# Substitutions in an antibody Fv against a Cro/Cl family regulator

The target is a Cro/Cl family transcriptional regulator from Hyphomicrobiales.

Target sequence (residues cited without a prefix): MLIMNTIKDLFEDLGGTGAVARIISVKHSAASEMRRRGSIPVKYWPAIIAEASARELSVDSDTLVAMHVSNAETAA

Starting Fv (heavy chain H: and light chain L:, each numbered sequentially): VH: EVQLVESGGGVVQPGRSLRLSCAASEFTFGLLGMHWVRQAPGKGLEWVALINYFGDQKYYADSVKGRFTISRDNSKNTLYLQMNSLRAEDTAVYYCARQTVLRSRSYLFEDVWGQGTTVTVSS VL: EIVMTQSPAFMSATPGDKVNISCKASQDIKIYVNWYQQKPGEAAIFIIQEASRLAPGISPRFSGSGYGTDFTLTINNIESEDAAYYFCLQDNDFPQTFGGGTKVEIK

The two are predicted to dock like this:
Amino acid sequence: MLIMNTIKDLFEDLGGTGAVARIISVKHSAASEMRRRGSIPVKYWPAIIAEASARELSVDSDTLVAMHVSNAETAA
Amino acid sequence: EVQLVESGGGVVQPGRSLRLSCAASEFTFGLLGMHWVRQAPGKGLEWVALINYFGDQKYYADSVKGRFTISRDNSKNTLYLQMNSLRAEDTAVYYCARQTVLRSRSYLFEDVWGQGTTVTVSS
Amino acid sequence: EIVMTQSPAFMSATPGDKVNISCKASQDIKIYVNWYQQKPGEAAIFIIQEASRLAPGISPRFSGSGYGTDFTLTINNIESEDAAYYFCLQDNDFPQTFGGGTKVEIK
């Protein structure tokens, strides 16, 4: 899966909510809330970007910003 | 292939301190969290501590909180465990481990633990 | 902290048996339990993630199930090389916690 439009899509491509919790070292309820809100605090972005790169996914700060904007439109 | 090598174990008296190190032998830790896990002789596994990449999130088992400090130096690819006020019950083999992440796209799975370093706390 | 109660502490099996190892959590942890195998003198190896996801390279004779508080590792058609200690680990919450372990011997 190389095309991602939302934070939920990103979670699926990284292997689900449990995988994201492990990538950024938070408890699962925190990762679940980030997925639900479509918002990942910026301090976790470097770990997300590095893991996405290791999985050959195209994710950088610009794409993360776009996903946050896209998710807000969908959620609203 | 990632290899983790622990060092710093030894025999010490109760109340003394030791500092354990864990170094990657072939490449960087990456941006993943790192753990310490221990196993007392003839006993089960006990999770000890975890530190995230930036070192601003640290988590400890209740049995070591206040006595042990986890830290990392990313420029040296080294994880540390400072163990103060050691007790007999801290006697164990200490393993370092990189946070396990299942990578579904390529079925790659990296469960990386070191071989362990032995700490013995006795009079 | 979440307590993981593992049973039995010890079992003996005959090759070909189906064995079940139980792990019960003191709180709802949904699916966030992992299983490890440890042979004497070795570091543990990962076999199941998130209750039921088999790790790559692990025999499909191993399977996991459960949700909430009750979890089971199943070994179908057990073989002599499966003799080991088995541990569950919850990583739902910090501190992470292991079960007490189950020693499996093969006759």
């Amino acid at each position: 899966m190389l095309i991602m439009n939302t934070i939920k899509d990103l979670f699926e491509d990284l292997g689900g909510t449990g995988a994201v919790a492990r990538i950024i070292s938070v408890k699962h309820s925190a990762a679940s809330e980030m997925r639900r809100r479509g918002s990942i605090p910026v301090k976790y972005w470097p770990a997300i970007i590095a893991e996405a790169s290791a999985r050959e996914l195209s994710v950088d700060s610009d794409t993360l910003v776009a996903m946050h904007v896209s998710n807000a439109e969908t959620a609203a | 292939e990632v290899q983790l090598v622990e060092s710093g174990g030894g025999v010490v008296q109760p109340g003394r301190s030791l500092r354990l190190s864990c170094a990657a032998s072939e490449f960087t830790f990456g941006l993943l969290g790192m753990h310490w896990v221990r196993q007392a002789p003839g006993k089960g596994l006990e999770w000890v501590a975890l530190i995230n990449y930036f070192g601003d999130q640290k988590y400890y088992a209740d049995s070591v909180k206040g006595r042990f400090t986890i830290s990392r130096d990313n420029s040296k690819n080294t994880l540390y465990l400072q163990m103060n006020s050691l007790r007999a019950e801290d006697t164990a083999v200490y393993y370092c481990a990189r946070q396990t992440v299942l990578r579904s796209r390529s079925y790659l799975f990296e469960d990386v633990w070191g071989q362990g370093t032995t700490v013995t706390v006795s009079s | 902290e979440i307590v993981m109660t593992q049973s039995p502490a010890f079992m003996s099996a005959t090759p070909g048996d189906k064995v079940n190892i139980s792990c019960k959590a003191s709180q709802d942890i949904k699916i966030y339990v992992n299983w490890y195998q440890q042979k004497p003198g070795e570091a543990a190896i990962f076999i199941i993630q998130e209750a039921s996801r088999l790790a790559p390279g692990i025999s499909p004779r191993f399977s996991g199930s459960g949700y909430g508080t009750d979890f089971t590792l199943t070994i179908n058609n057990i073989e002599s090389e499966d003799a080991a200690y088995y541990f569950c680990l919850q990583d739902n919450d910090f501190p992470q916690t292991f079960g007490g372990g189950t020693k499996v011997e093969i006759k």

All structures and binding effects described here are computed, not measured.

## Step 1: H:p.Arg103Lys

The substitution is predicted to leave binding essentially unchanged. In CDR-H3, H:Arg103 forms a salt bridge with Glu51 and lies against Ala54 and Arg55. Lysine gives these up and pairs with Glu56, while H:Tyr107 meets Arg55 and L:Gln49 leaves Arg22. One acidic partner apparently serves about as well as the other. The starting design remains the baseline.

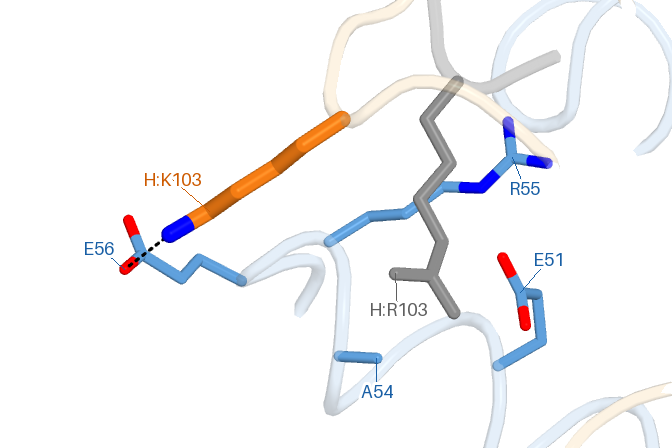
H:p.Arg103Lys near Glu51, Ala54, Arg55 and Glu56, with the old side chain gray, the new one orange and target residues blue. Only one of the repeated predictions is pictured each time, with dashes for its possible hydrogen bonds; the text follows the consensus of the predictions, so the two can differ.

## Step 2: H:p.Val101Ser/L:p.Asp91Asn

The predicted effect is negative, and the pair is dropped. In the baseline, H:Val101 of CDR-H3 rests against Ile23 and Glu51, while L:Asp91 of CDR-L3 forms a salt bridge with Arg22 and a backbone hydrogen bond to His28. The variant cannot be placed reliably on the target. Either the lost nonpolar surface or the lost charge could be responsible.

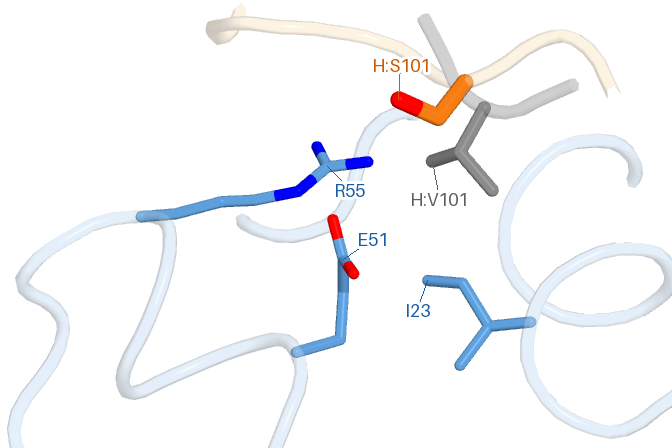
H:p.Val101Ser with Ile23, Glu51 and Arg55.

## Step 3: L:p.Asn92Asp

The modelled interaction gets stronger, making this the new baseline. Both residues at this CDR-L3 position hydrogen-bond to His28, backbone to backbone. Elsewhere, H:Leu32 reaches Ile23, H:Tyr107 reaches Arg55, and L:Gln49 leaves Arg22. The added negative charge may suit a surface bearing Arg22 and Lys27, although no new salt bridge appears.

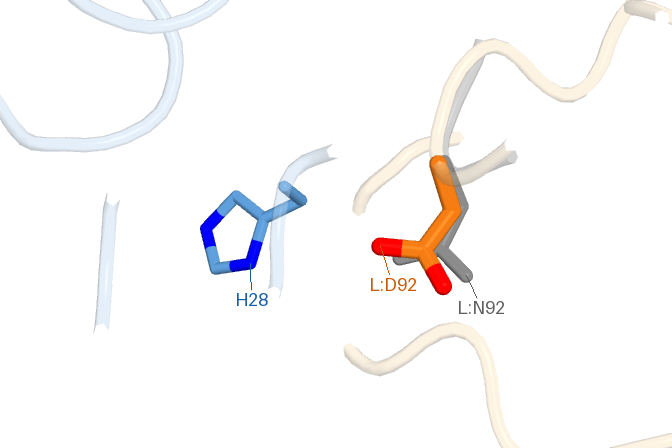
L:p.Asn92Asp beside His28.

## Step 4: H:p.Asp111Thr

This substitution is predicted to improve binding and is carried forward. Neither side chain at this CDR-H3 position holds a steady target contact. However, the backbone of H:Leu102 now hydrogen-bonds to Arg55, and L:Gln49 and L:Glu50 settle against Arg22, while the H:Leu32 and H:Tyr107 contacts from step 3 disappear. The benefit is probably indirect, perhaps through the way the loop sits.

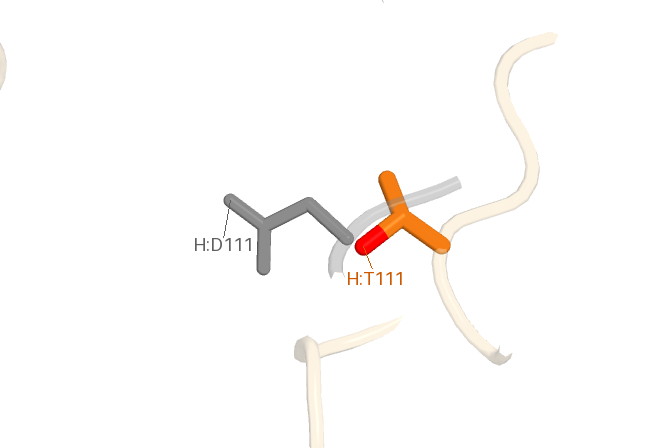
H:p.Asp111Thr, with no target residue near enough to show.

## Step 5: L:p.Tyr32Leu

Leucine is predicted to impair binding severely, so tyrosine stays. In CDR-L1, L:Tyr32 lies against Gly18 and His28 and also hydrogen-bonds to His28. The variant has no dependable pose. Leucine offers neither a flat ring to lie over glycine nor a hydroxyl for hydrogen bonding, which plausibly explains the loss.

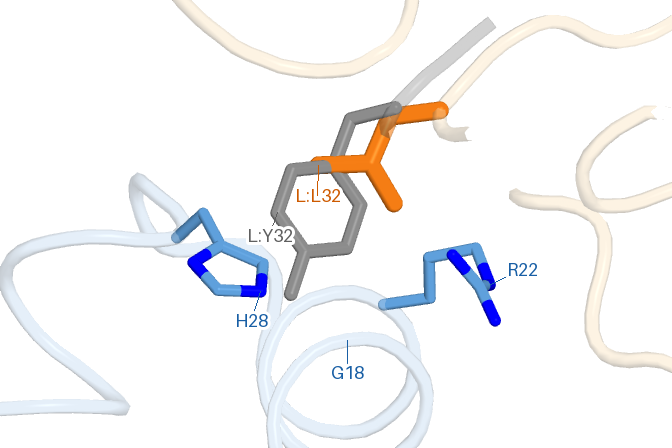
L:p.Tyr32Leu with Gly18, Arg22 and His28.

## Step 6: H:p.Gly33Met

The modelled interaction gets much weaker, and the baseline stands. H:Gly33 of CDR-H1 only grazes Ser25, and with methionine the arrangement of the complex becomes uncertain. A long side chain may crowd the interface or distort the loop, suggesting that a residue can matter for the space it leaves.

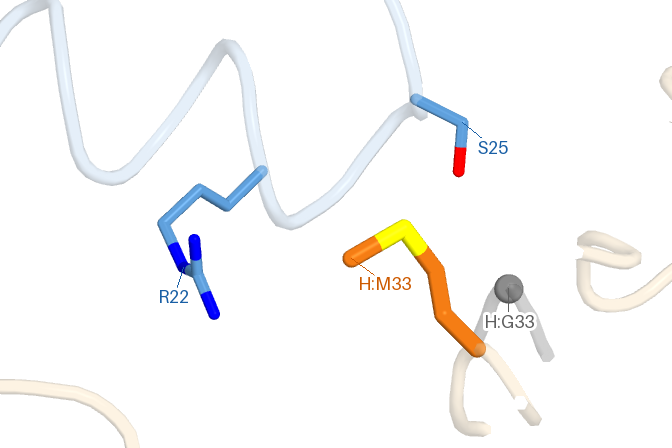
H:p.Gly33Met near Arg22 and Ser25.

## Step 7: H:p.Phe54Trp

The predicted effect is neutral, and phenylalanine is retained. H:Phe54 of CDR-H2 sits against Pro46, a typical pairing of an aromatic ring with proline. Tryptophan preserves this and adds a hydrogen bond to the backbone of Lys43. The new bond may do little more than replace one made with water.

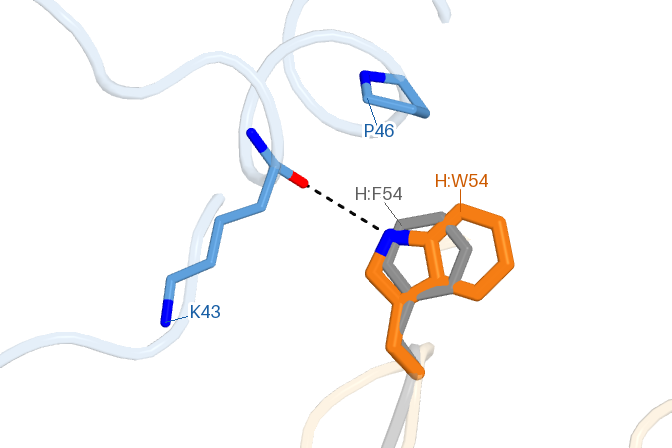
H:p.Phe54Trp with Lys43 and Pro46.

## Step 8: H:p.Leu31Pro/H:p.Arg103Ala

Together these are predicted to impair binding, and neither is kept. H:Leu31 of CDR-H1 covers Pro46, Ala47 and Ala50, whereas proline reaches only the alanines. Alanine at H:103 removes an unfavorable approach of like charges at Arg55, but also sacrifices the Glu51 salt bridge and most of the packing. H:Val101 gains contact with Arg22. Both shortened side chains could contribute to the decline.

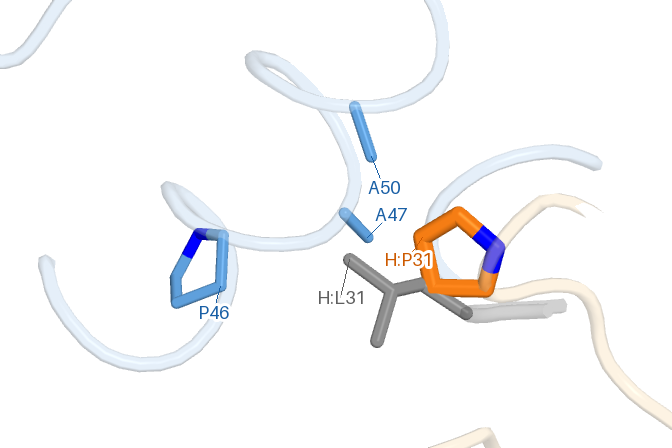
H:p.Leu31Pro against Pro46, Ala47 and Ala50.

## Step 9: H:p.Phe54Tyr/L:p.Phe94Leu

The predicted effect is strongly negative, so the baseline is unchanged. Beforehand, H:Phe54 contacts Pro46, and L:Phe94 of CDR-L3 lies along Val26 and Lys27. Afterwards, no trustworthy pose emerges. The tolerance of tryptophan at H:54 casts some suspicion on the loss of the light-chain ring, but tyrosine's hydroxyl could also be at fault.

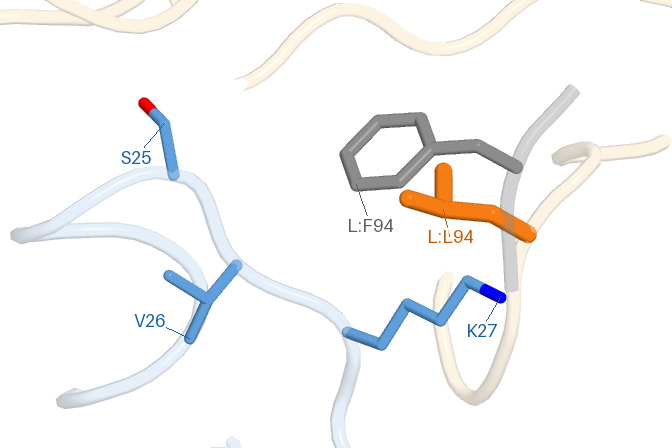
L:p.Phe94Leu with Ser25, Val26 and Lys27.

## Step 10: H:p.Gln57Leu/L:p.Lys30Ile

The pair is predicted to improve binding, and both substitutions enter the baseline. In CDR-H2, H:Gln57 merely brushes Ile24, Ser25, Val26 and Tyr44, whereas leucine packs against Tyr44. In CDR-L1, L:Lys30 has no lasting target contact, and isoleucine just reaches His28. Nonpolar contact with the tyrosine ring may help, as may removing a positive charge near a basic surface; their shares cannot be separated.

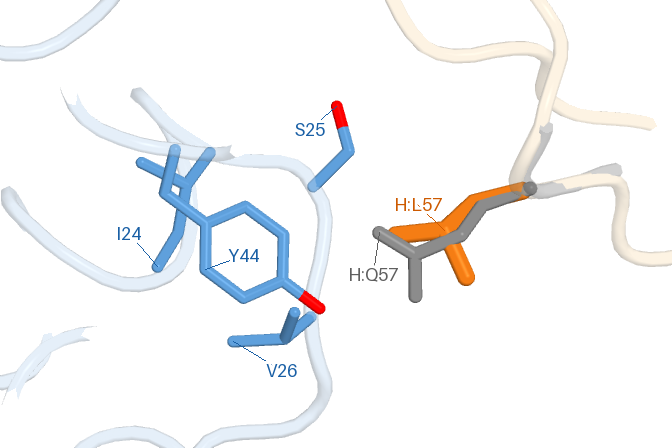
H:p.Gln57Leu with Ile24, Ser25, Val26 and Tyr44.

## Step 11: H:p.Arg105Glu/H:p.Leu108Tyr

The modelled interaction gets weaker, and the pair is set aside. Both positions lie in CDR-H3. H:Arg105 forms a salt bridge with Glu56 that glutamate cannot make, while neither residue at H:108 steadily touches the target. The broken bridge is the visible change, but this step alone cannot establish it as the cause.

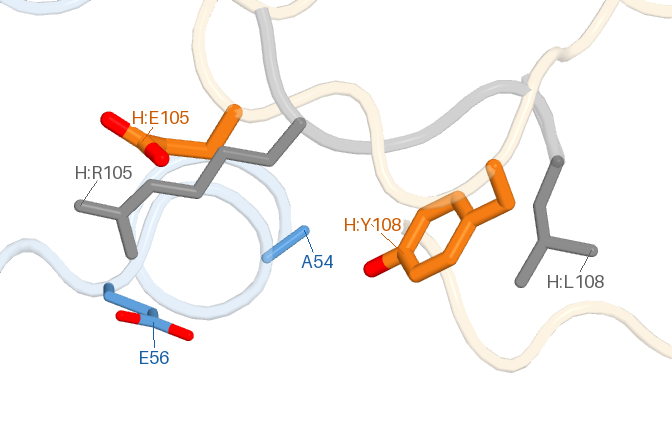
H:p.Arg105Glu/H:p.Leu108Tyr near Ala54 and Glu56.

## Step 12: H:p.Phe109Asp

Predicted binding is about the same, and the baseline is kept. Neither phenylalanine nor aspartate at this CDR-H3 position engages the target consistently, which may be why so sharp a change in chemistry is tolerated.

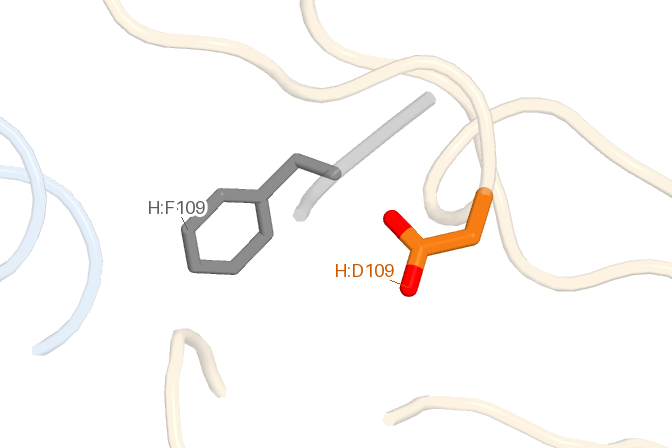
H:p.Phe109Asp, with the old binder laid onto the new pose and no target residue within drawing range.

## Step 13: H:p.Leu31Asn/L:p.Glu50Met

This combination is predicted to impair binding greatly and is discarded. H:Leu31 covers the nonpolar patch of Pro46, Ala47 and Ala50, and L:Glu50 of CDR-L2 both lies against Arg22 and forms a salt bridge with it. The variant's position on the target is unresolved. Polar asparagine seems ill suited to the patch, and methionine cannot balance arginine's charge, so either could matter.

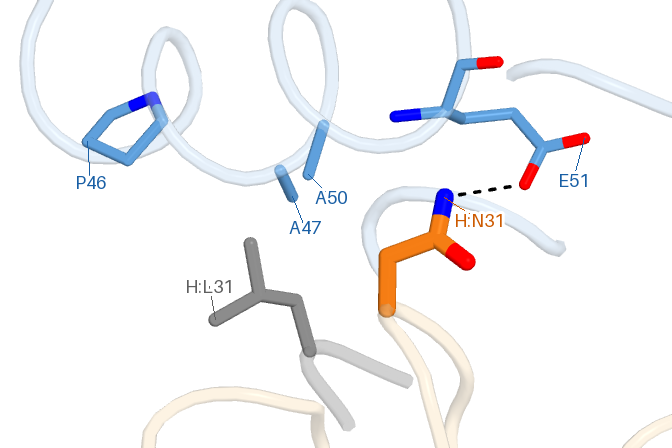
H:p.Leu31Asn with Pro46, Ala47, Ala50 and Glu51.

## Step 14: H:p.Ser106Lys/H:p.Leu108Tyr

The modelled interaction is essentially unaltered, and neither substitution is adopted. In CDR-H3, H:Ser106 has no steady target contact, lysine only skims Glu56, and H:108 still makes no lasting contact. The neighboring H:Tyr107 now packs against Arg55 and Glu56 and hydrogen-bonds to the latter, while H:Leu57 loses Tyr44. These gains and losses may cancel.

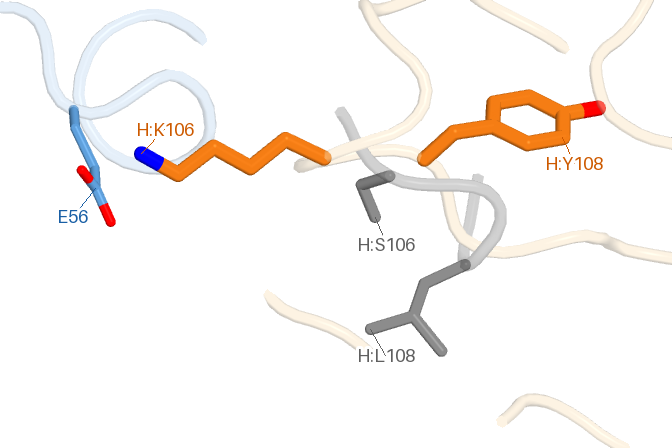
H:p.Ser106Lys/H:p.Leu108Tyr near Glu56, with the old binder laid onto the new pose.

## Step 15: H:p.Leu108Tyr

On its own, this substitution has a strongly negative predicted effect, so leucine stays. Although neither residue holds a target contact, H:Gln99 leaves Arg22, H:Val101 leaves Ile23, and H:Leu102 loses its hydrogen bond to Arg55. New contacts of H:Arg103 with Glu56 and L:Phe94 with Ser25 evidently do not compensate. Tyrosine may reshape CDR-H3 in a way that depends on its neighbors, since the predicted cost is smaller in step 11 and absent in step 14.

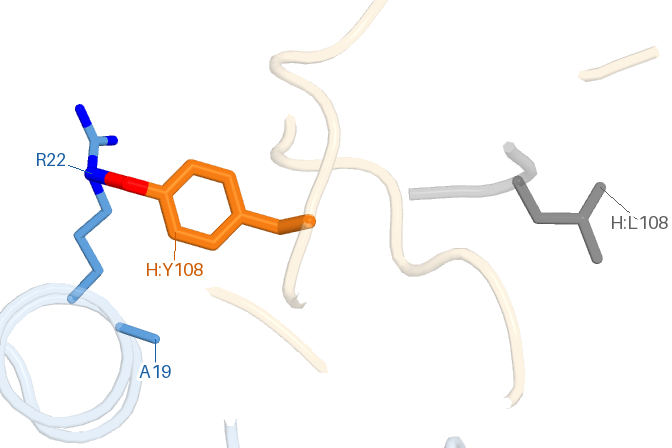
H:p.Leu108Tyr near Ala19 and Arg22, with the old binder laid onto the new pose.

## Step 16: H:p.Arg105Glu

Alone, the charge reversal has no appreciable predicted effect, and arginine is retained. The salt bridge to Glu56 disappears, and glutamate finds no steady partner. That bridge therefore seems dispensable, which points to H:p.Leu108Tyr as the likelier source of the decline in step 11.

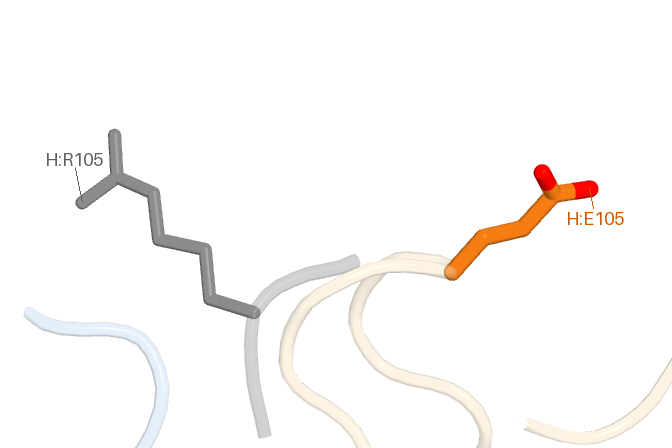
H:p.Arg105Glu, with the old binder laid onto the new pose and no target residue close enough to appear.

## The resulting design and the target's preferences

The best design is the baseline from step 10, carrying H:p.Gln57Leu/H:p.Asp111Thr/L:p.Lys30Ile/L:p.Asn92Asp. It is predicted to bind far better than the starting Fv, with moderate confidence in the modelled interface.

Final sequence: VH: EVQLVESGGGVVQPGRSLRLSCAASEFTFGLLGMHWVRQAPGKGLEWVALINYFGDLKYYADSVKGRFTISRDNSKNTLYLQMNSLRAEDTAVYYCARQTVLRSRSYLFETVWGQGTTVTVSS VL: EIVMTQSPAFMSATPGDKVNISCKASQDIIIYVNWYQQKPGEAAIFIIQEASRLAPGISPRFSGSGYGTDFTLTINNIESEDAAYYFCLQDDDFPQTFGGGTKVEIK

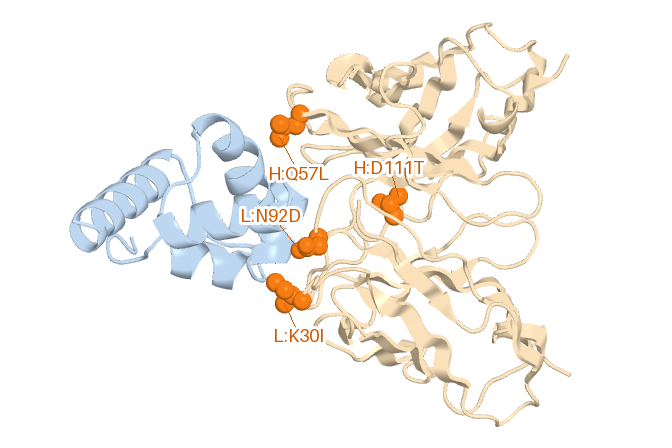
The whole final complex, with the target pale blue, the binder pale orange and side chains that differ from the start as orange spheres.

Around Arg22 and His28, the predictions favor acidic and aromatic partners. L:Glu50 and L:Asp91 pair with Arg22, aspartate is preferred to asparagine at L:92, and L:Tyr32 covers Gly18 and His28. Opposite charges also meet at H:Asp56 with Lys43 and H:Arg103 with Glu51, although lysine serves at H:103 and the bridge from H:Arg105 appears optional.

Elsewhere, the favored design matches nonpolar surfaces: H:Leu31 on Pro46, Ala47 and Ala50, phenylalanine or tryptophan at H:54 on Pro46, H:Leu57 on Tyr44, H:Val101 on Ile23, and L:Phe94 on Val26 and Lys27. Without touching the target, threonine is preferred to aspartate at H:111.

The predictions argue most clearly against leucine at L:32, methionine's bulk at H:33, and tyrosine alone at H:108. They also discourage neutralizing the partners of Arg22 and making the nonpolar contacts smaller or more polar, though that evidence comes only from paired substitutions.